# Nanobody substitutions against a Bacteroidota thioesterase domain-containing protein

Target, a thioesterase domain-containing protein from Bacteroidota: MNIEELNNFCKDTLIGHLDIEFLEYGPDFVLARMPVDSKKIQPMGILHGGASLALAETVASVGSYFLVDPEKYAVMGMQVSGNHINPVTGGTVYARAELLHKGTMTHIWDVRIETEDKKPAALIRVTMAVVEKEKLRNK

Starting nanobody, numbered sequentially rather than by an antibody scheme: EVQLVESGGGQVETGGSLRLSCQASGSTDDITVMAWFRQRPGKEREFVATIRVSDDATTYGSSVKGRFTISRDNAKSTVYLQMNSLKPEDTAVYYCYAADNDDDSWGQGTQVTVSS

Here is the predicted structure of the unmutated complex.
């Protein structure tokens, strides 16, 4: 799978509605960007903190998805916790997820969201749950 | 546990090609991801290419996309890096990486030197 295939896979989802575009991924990181337009701003004209959290959970989820066999495991967001650092009024933000811990049942990602000129917009920790699909079917 | 052994490094002229191999041994049945990283002189280790075992999904670092190709041979638990159109800035130690759900493993690295 290449980046174009990943972006197309996400097109008709919340990810596509937020115009999130994946740029690069490896076994321990994911890089994506999101334009800060009218769909992502809050009433005072700055990037909505919730949009930043959605971006962070998105990049962490993709990172965990590619670390597992998707035929055997599902990955689900478990916790998203963030600190919003600098307000963003426009342009594009870039999110980089870096893997901090890979456990049997959980992955912990550190997500940094920055502006085009590398100013920090948010610092976010995401915990992903790794769940066997067979256990989900027995419910 | 997984052990990784790289081979295929060496010296090549600018514009040339090399093919790196990495053979995994040990508990290889549960490997989910294999990858190549490199460390250029005076730089931090950087991502080169990755392949997911279940569906051969691949991605590449921006500096190598279009020139390098990762592939694997499932029967041999081997991953390859075909490096074409080599440049002096591709000179680095190249590391093989493999992960399963629990652990990851690194090879000892193989030197690639691209001369002018």
């Amino acid at each position: 799978m290449n980046i174009e295939e990943l972006n197309n896979f996400c097109k008709d989802t919340l990810i596509g509605h937020l115009d999130i575009e994946f740029l690069e991924y490896g076994p321990d990181f994911v890089l994506a960007r999101m334009p800060v337009d009218s769909k992502k701003i809050q009433p005072m004209g700055i990037l909505h903190g919730g949009a930043s959290l959605a971006l962070a959970e998105t990049v962490a989820s993709v990172g965990s998805y590619f670390l597992v066999d998707p035929e055997k495991y599902a990955v689900m967001g478990m916790q998203v916790s963030g600190n919003h650092i600098n307000p963003v009024t426009g342009g594009t933000v870039y999110a980089r997820a870096e893997l901090l811990h890979k456990g049997t049942m959980t992955h912990i990602w550190d997500v940094r969201i920055e502006t085009e000129d590398k100013k920090p917009a948010a610092l976010i920790r995401v915990t992903m749950a790794v769940v066997e699909k067979e256990k989900l079917r027995n419910k | 546990e997984v052990q990784l052994v790289e081979s295929g490094g060496g010296q090549v002229e600018t514009g040339g090609s090399l093919r790196l191999s990495c053979q995994a041994s040990g508990s290889t049945d549960d490997i989910t991801v294999m990858a190549w990283f490199r460390q250029r002189p005076g730089k931090e280790r950087e991502f080169v290419a990755t392949i997911r075992v279940s569906d051969d999904a691949t991605t590449y670092g921006s500096s190598v996309k279009g020139r390098f190709t990762i592939s694997r041979d499932n029967a041999k638990s081997t991953v390859y890096l075909q490096m074409n159109s080599l440049k002096p800035e591709d000179t680095a130690v190249y590391y093989c990486y493999a992960a399963d759900n629990d652990d990851d493993s690194w090879g000892q690295g193989t030197q690639v030197t691209v001369s002018s």

All structures here are computed, and so is every verdict on whether binding rises, falls or holds; nothing was measured.

## 1. D100->T

D100->T in CDR3 is predicted to bind more tightly than the starting design. Both residues hydrogen-bond to target K102 through their backbone, so that contact does not explain the gain. Nearby, binder D102 settles against target G103 and T104, while binder N101 loses its backbone bond to target K102. A shift in the loop may be responsible. This mutant becomes the best design so far.

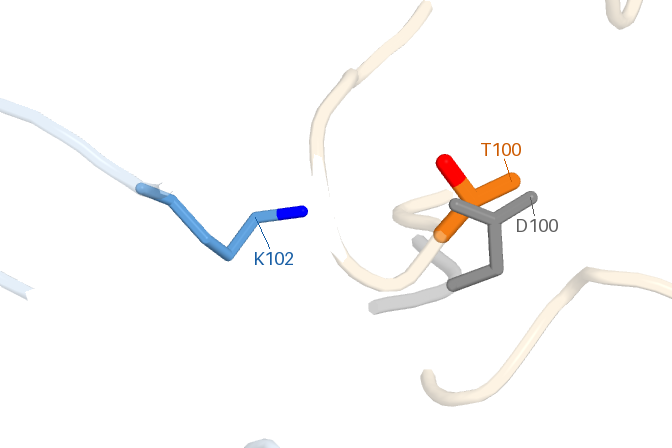
D100->T beside target K102, with the old side chain gray, the new one orange and target residues blue. Only one of the repeated predictions is pictured each time, with dashes for its possible hydrogen bonds; the discussion ignores those that don't recur across predictions.

## 2. T32->W

With T32->W in CDR1, the nanobody is predicted to bind far more weakly. Threonine hydrogen-bonds to the backbone of target L67, whereas tryptophan spreads across target F66 through P70 without that bond. Binder V33 also loses target L67, and binder R52 its bond to target Y65, suggesting that the large ring displaces its neighbors. T32 stays.

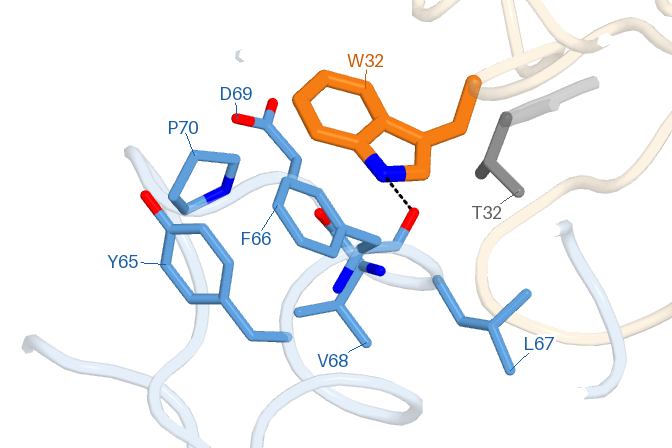
T32->W with target residues Y65 through P70.

## 3. R52->G/D102->L

The R52->G/D102->L mutant is predicted to bind much more weakly, and cannot be placed reliably on the target. In CDR2, R52 normally hydrogen-bonds to the backbone of target Y65 and V68 and rests against F66 and P70. In CDR3, D102 lies against target G103 and T104. Losing the arginine side chain is a plausible cause, but the substitutions are not tested separately. Neither is kept.

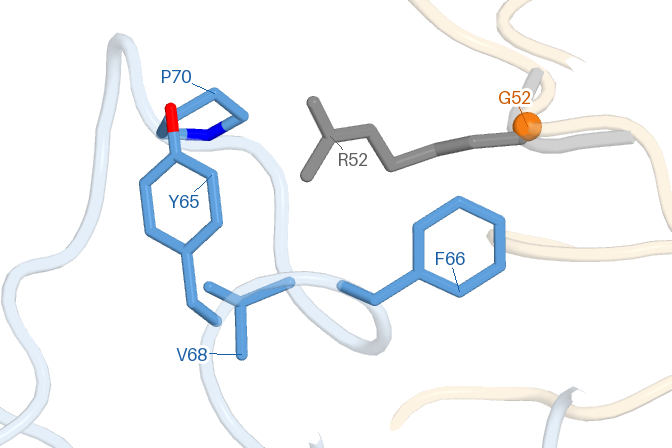
R52->G laid onto the earlier design's pose, with target Y65, F66, V68 and P70.

## 4. S54->D

S54->D in CDR2 is also predicted to bind far more weakly. The serine sits against target D69, so aspartate would bring negative charges together. Repulsion is a reasonable inference, though the model finds no dependable binding arrangement in which to check it. Serine remains.

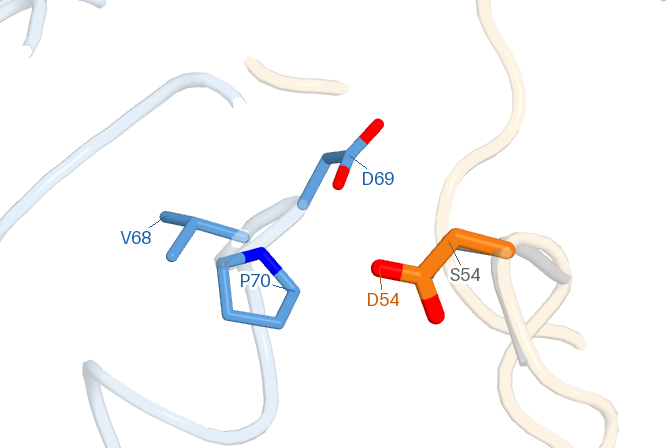
S54->D superimposed on the earlier design's pose, near target V68, D69 and P70.

## 5. A57->I/N101->Q

Together, A57->I/N101->Q give a mutant predicted to bind more tightly. In CDR2, alanine only grazes target M1 and F66, while isoleucine fills in against both hydrophobic side chains. In CDR3, the longer glutamine turns asparagine's marginal contacts into packing against target Y73 and a hydrogen bond to the backbone of target T104. Either gain in reach could matter, and both substitutions carry forward.

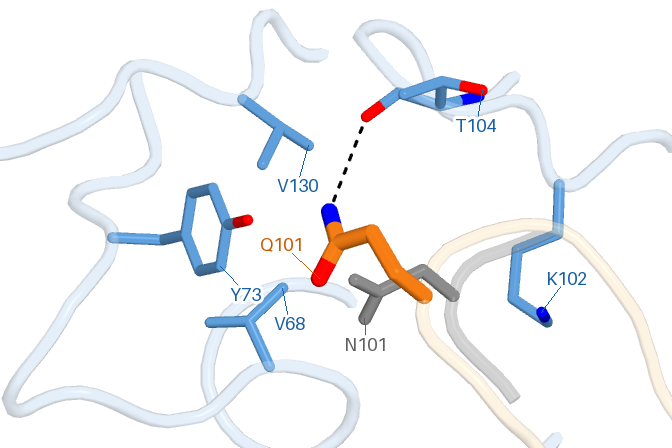
N101->Q among target V68, Y73, K102, T104 and V130.

## 6. Q101->W

Q101->W is predicted to bind much more weakly than the new best design so far. Tryptophan still meets target Y73 but drops the bond to the backbone of target T104, and binder D102 loses its own bond to T104. Aromatic bulk seems a poor replacement for a flexible amide here, so Q101 stays.

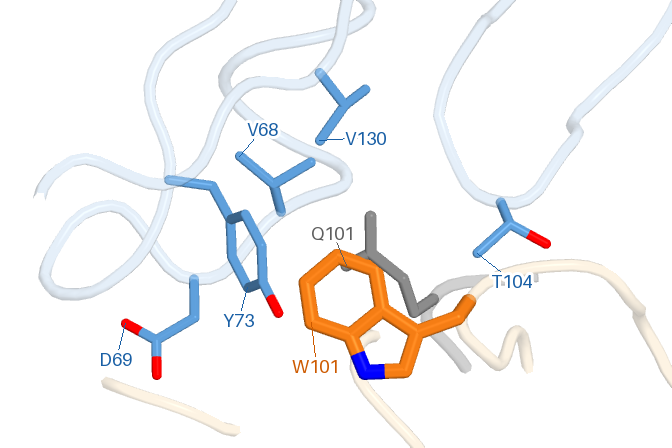
Q101->W with target V68, D69, Y73, T104 and V130.

## 7. A35->M

After A35->M in CDR1, the nanobody is predicted to bind far more weakly, and no convincing complex emerges. Alanine's methyl group sits against target P27, which binder F37, F47 and Y97 also contact in the starting design. There is probably no room for methionine in this cluster, and alanine is retained.

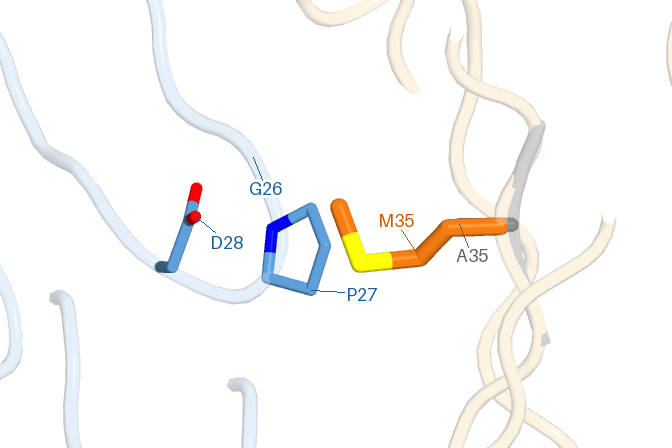
A35->M overlaid on the earlier design's pose, beside target G26, P27 and D28.

## 8. T59->I

The CDR2 mutant T59->I is predicted to bind much more weakly. Threonine rests against target Y25, and isoleucine keeps that contact while adding target F66, so the contacts do not explain the drop. Threonine's hydroxyl may matter, but that is only a guess. T59 stays.

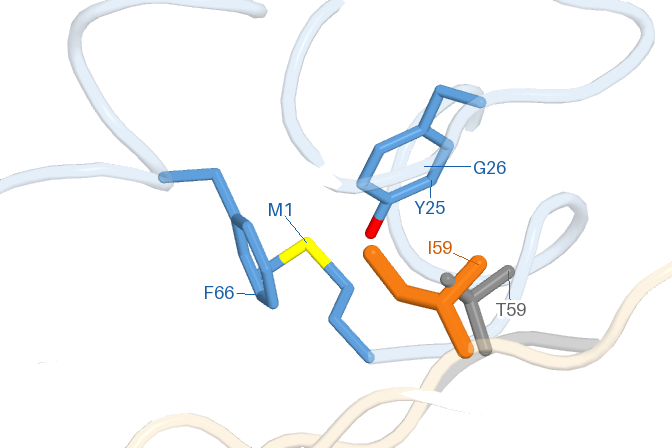
T59->I with target M1, Y25, G26 and F66.

## 9. R52->P/T58->S

Combining R52->P/T58->S in CDR2 gives a mutant predicted to bind far more weakly, with no trustworthy placement on the target. Proline cannot supply arginine's hydrogen bond to the backbone of target Y65, and it restricts the loop's shape. T58 only brushes target M1 and Y25, making the proline the likelier cause, though this pair cannot establish that. Both are dropped.

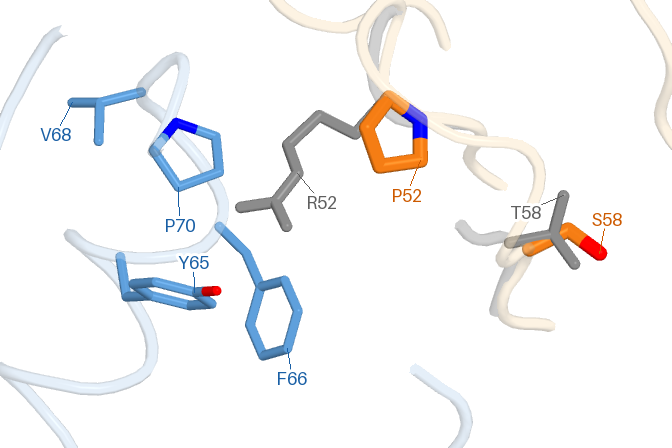
R52->P/T58->S laid onto the earlier design's pose, with target Y65, F66, V68 and P70.

## 10. V33->I

V33->I in CDR1 is predicted to bind more weakly. Valine fits against target L67, whereas isoleucine makes only glancing contact with target P27, F66 and L67. The extra carbon apparently spoils a close fit, so valine stays.

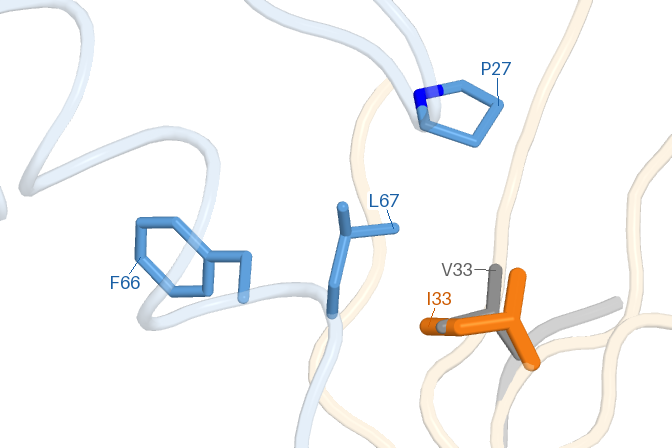
V33->I near target P27, F66 and L67.

## 11. T50->F

With T50->F in CDR2, the nanobody is predicted to bind more tightly. Threonine reaches target P27, and phenylalanine extends that contact to target Y25 and F66. Its ring probably fills spare room between the proline and the aromatics, outweighing the lost contact between binder F37 and target D28. This is now the best design so far.

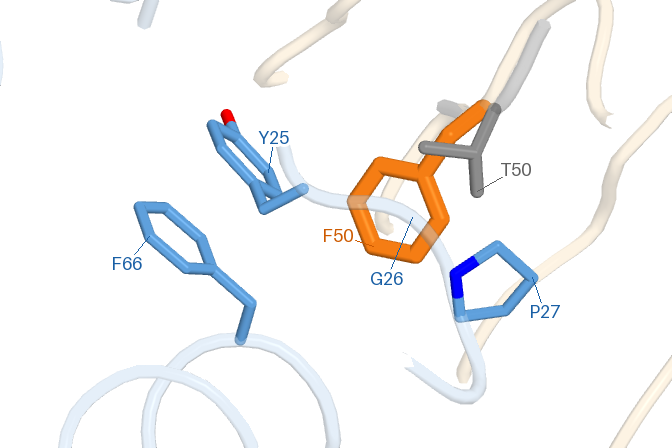
T50->F with target Y25, G26, P27 and F66.

## 12. V33->S/S54->P

The V33->S/S54->P mutant is predicted to bind much more weakly. At position 33, the small polar serine gives up target L67 and finds no stable partner. Proline at 54 only skims target D69, and binder A35 loses target P27. Either substitution could loosen the interface, and neither is kept.

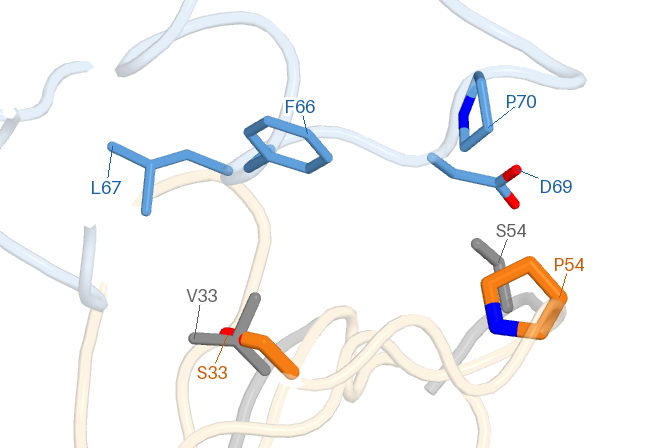
V33->S/S54->P with target F66, L67, D69 and P70.

## 13. V33->A/D55->N

V33->A/D55->N is likewise predicted to bind far more weakly, and its position on the target is uncertain. Alanine removes the branches with which valine meets target L67, while D55 in CDR2 has little contact to lose, just a light touch on target P70. That points toward position 33, although removing the charge at 55 could contribute. Both are discarded.

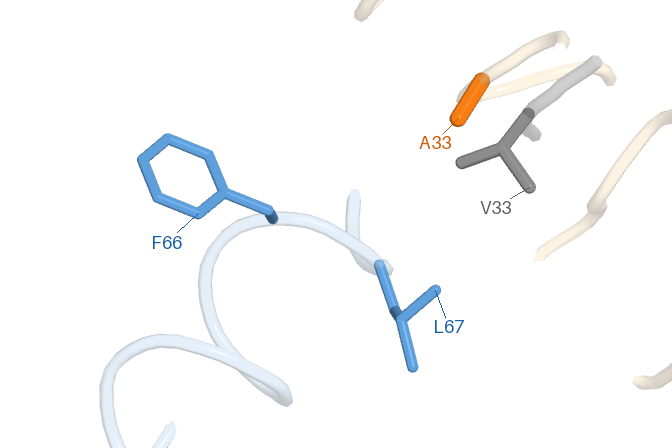
V33->A superimposed on the earlier design's pose, beside target F66 and L67.

## 14. T59->V/Y97->R

With T59->V/Y97->R, the nanobody is predicted to bind more weakly. Valine keeps threonine's contact with target Y25. In CDR3, arginine keeps tyrosine's contact with target P27 and adds a salt bridge to target D28. However, binder V33 loses target L67 and binder A35 loses target P27, which may cost more than the new charge pairing returns. The blame cannot be divided, and the pair is dropped.

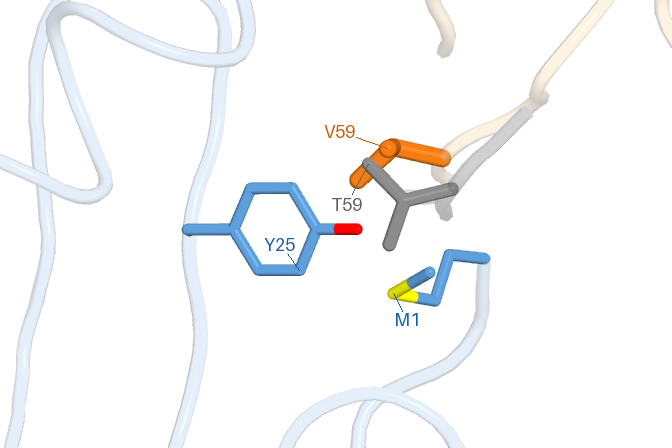
T59->V beside target M1 and Y25.

## 15. S54->P/Q101->I

The S54->P/Q101->I mutant is predicted to bind more weakly. Proline again loosens the contact with target D69, and binder A35 again loses target P27. Isoleucine lies against target V68, Y73 and T104 but cannot make the hydrogen bonds that glutamine now forms with Y73 and the T104 backbone. That fits a polar role for position 101, though the proline could also explain the loss. Neither carries forward.

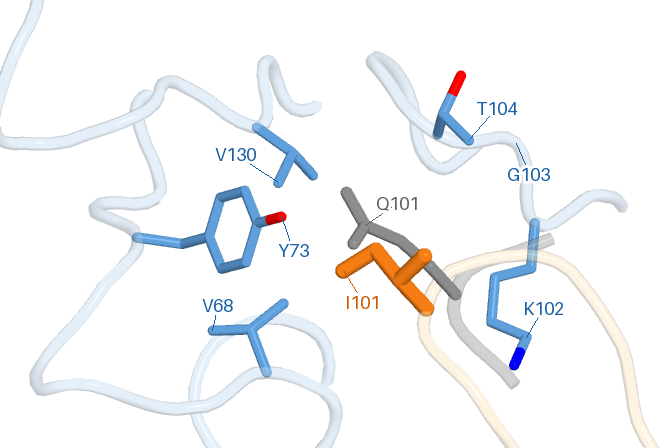
Q101->I among target V68, Y73, K102, G103, T104 and V130.

## 16. F50->S

Shrinking the side chain with F50->S gives a mutant predicted to bind more weakly. Serine keeps target P27 but loses Y25 and F66. New hydrogen bonds from binder T32 and T59 to the target backbone apparently do not compensate. Both small hydroxyl residues tried here trail phenylalanine, which stays.

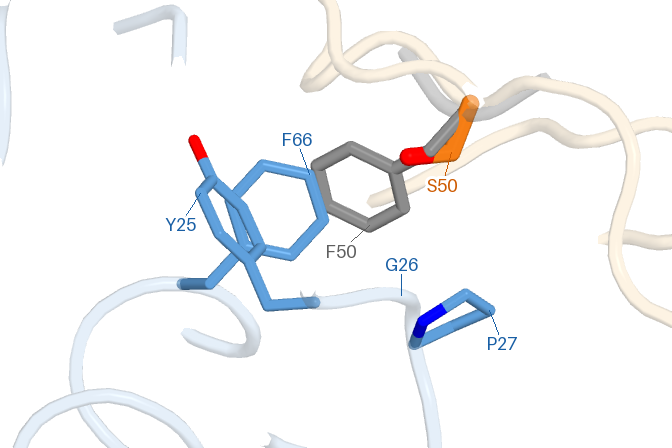
F50->S with target Y25, G26, P27 and F66.

## 17. T58->S

T58->S alone is predicted to bind about as tightly as the best design so far. Threonine's backbone now hydrogen-bonds to that of target M1, while serine only brushes target M1, N2 and Y25. That bond seems dispensable, and the result supports blaming the proline in mutant 9, although that mutant lacked F50. T58 is retained.

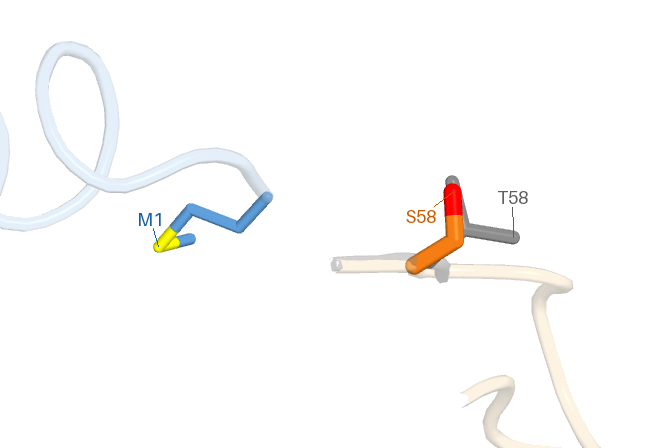
T58->S next to target M1.

## 18. D103->Q

D103->Q in CDR3 leaves predicted binding essentially unchanged. The hydrogen bond to target K102 comes from the binder's backbone and survives the substitution, which probably explains the tolerance. Binder D104 gains a salt bridge to that lysine without a net benefit, and D103 stays.

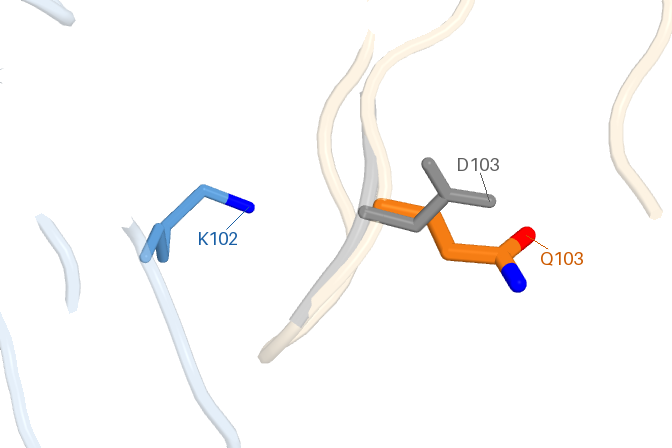
D103->Q beside target K102.

## The overall best design and what the predictions favor

The overall best is mutant 11, carrying T50->F/A57->I/D100->T/N101->Q. It is predicted to bind far more tightly than the starting nanobody, with a confidently modelled interface.

Final sequence: EVQLVESGGGQVETGGSLRLSCQASGSTDDITVMAWFRQRPGKEREFVAFIRVSDDITTYGSSVKGRFTISRDNAKSTVYLQMNSLKPEDTAVYYCYAATQDDDSWGQGTQVTVSS

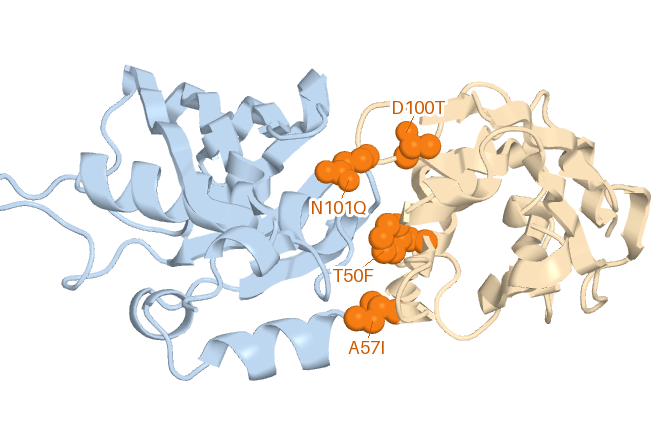
The final complex, with the target pale blue, the nanobody pale orange and side chains that differ from the start as orange spheres.

The predictions favor a closely fitted, largely hydrophobic center around target Y25, P27, F66 and L67. Binder position 50 does best with an aromatic ring bridging the first three. Small A35 sits with F37, F47 and Y97 around target P27, valine at 33 fits target L67, and threonine at 59 suits target Y25. Isoleucine at 57 reaches target M1 and F66, though its benefit is never separated from that of Q101.

Around that center, the models favor polar side chains. Binder R52 bonds to the backbone of target Y65 and V68, small neutral S54 sits beside target D69, and Q101 bonds to target Y73 and T104. Binder T100 and D103 hold target K102 through their backbone, with threonine preferred over aspartate at 100. Positions 58 and 103 tolerate the conservative substitutions tried.

The predictions argue against tryptophan at binder 32 or 101, methionine at 35, isoleucine at 33 or 59, and a negative charge facing target D69. Shrinking V33, replacing R52 and placing proline at 54 also look unfavorable, though only in paired substitutions. Extra contacts alone are a poor guide on this target, especially when they come at the cost of existing packing or hydrogen bonds.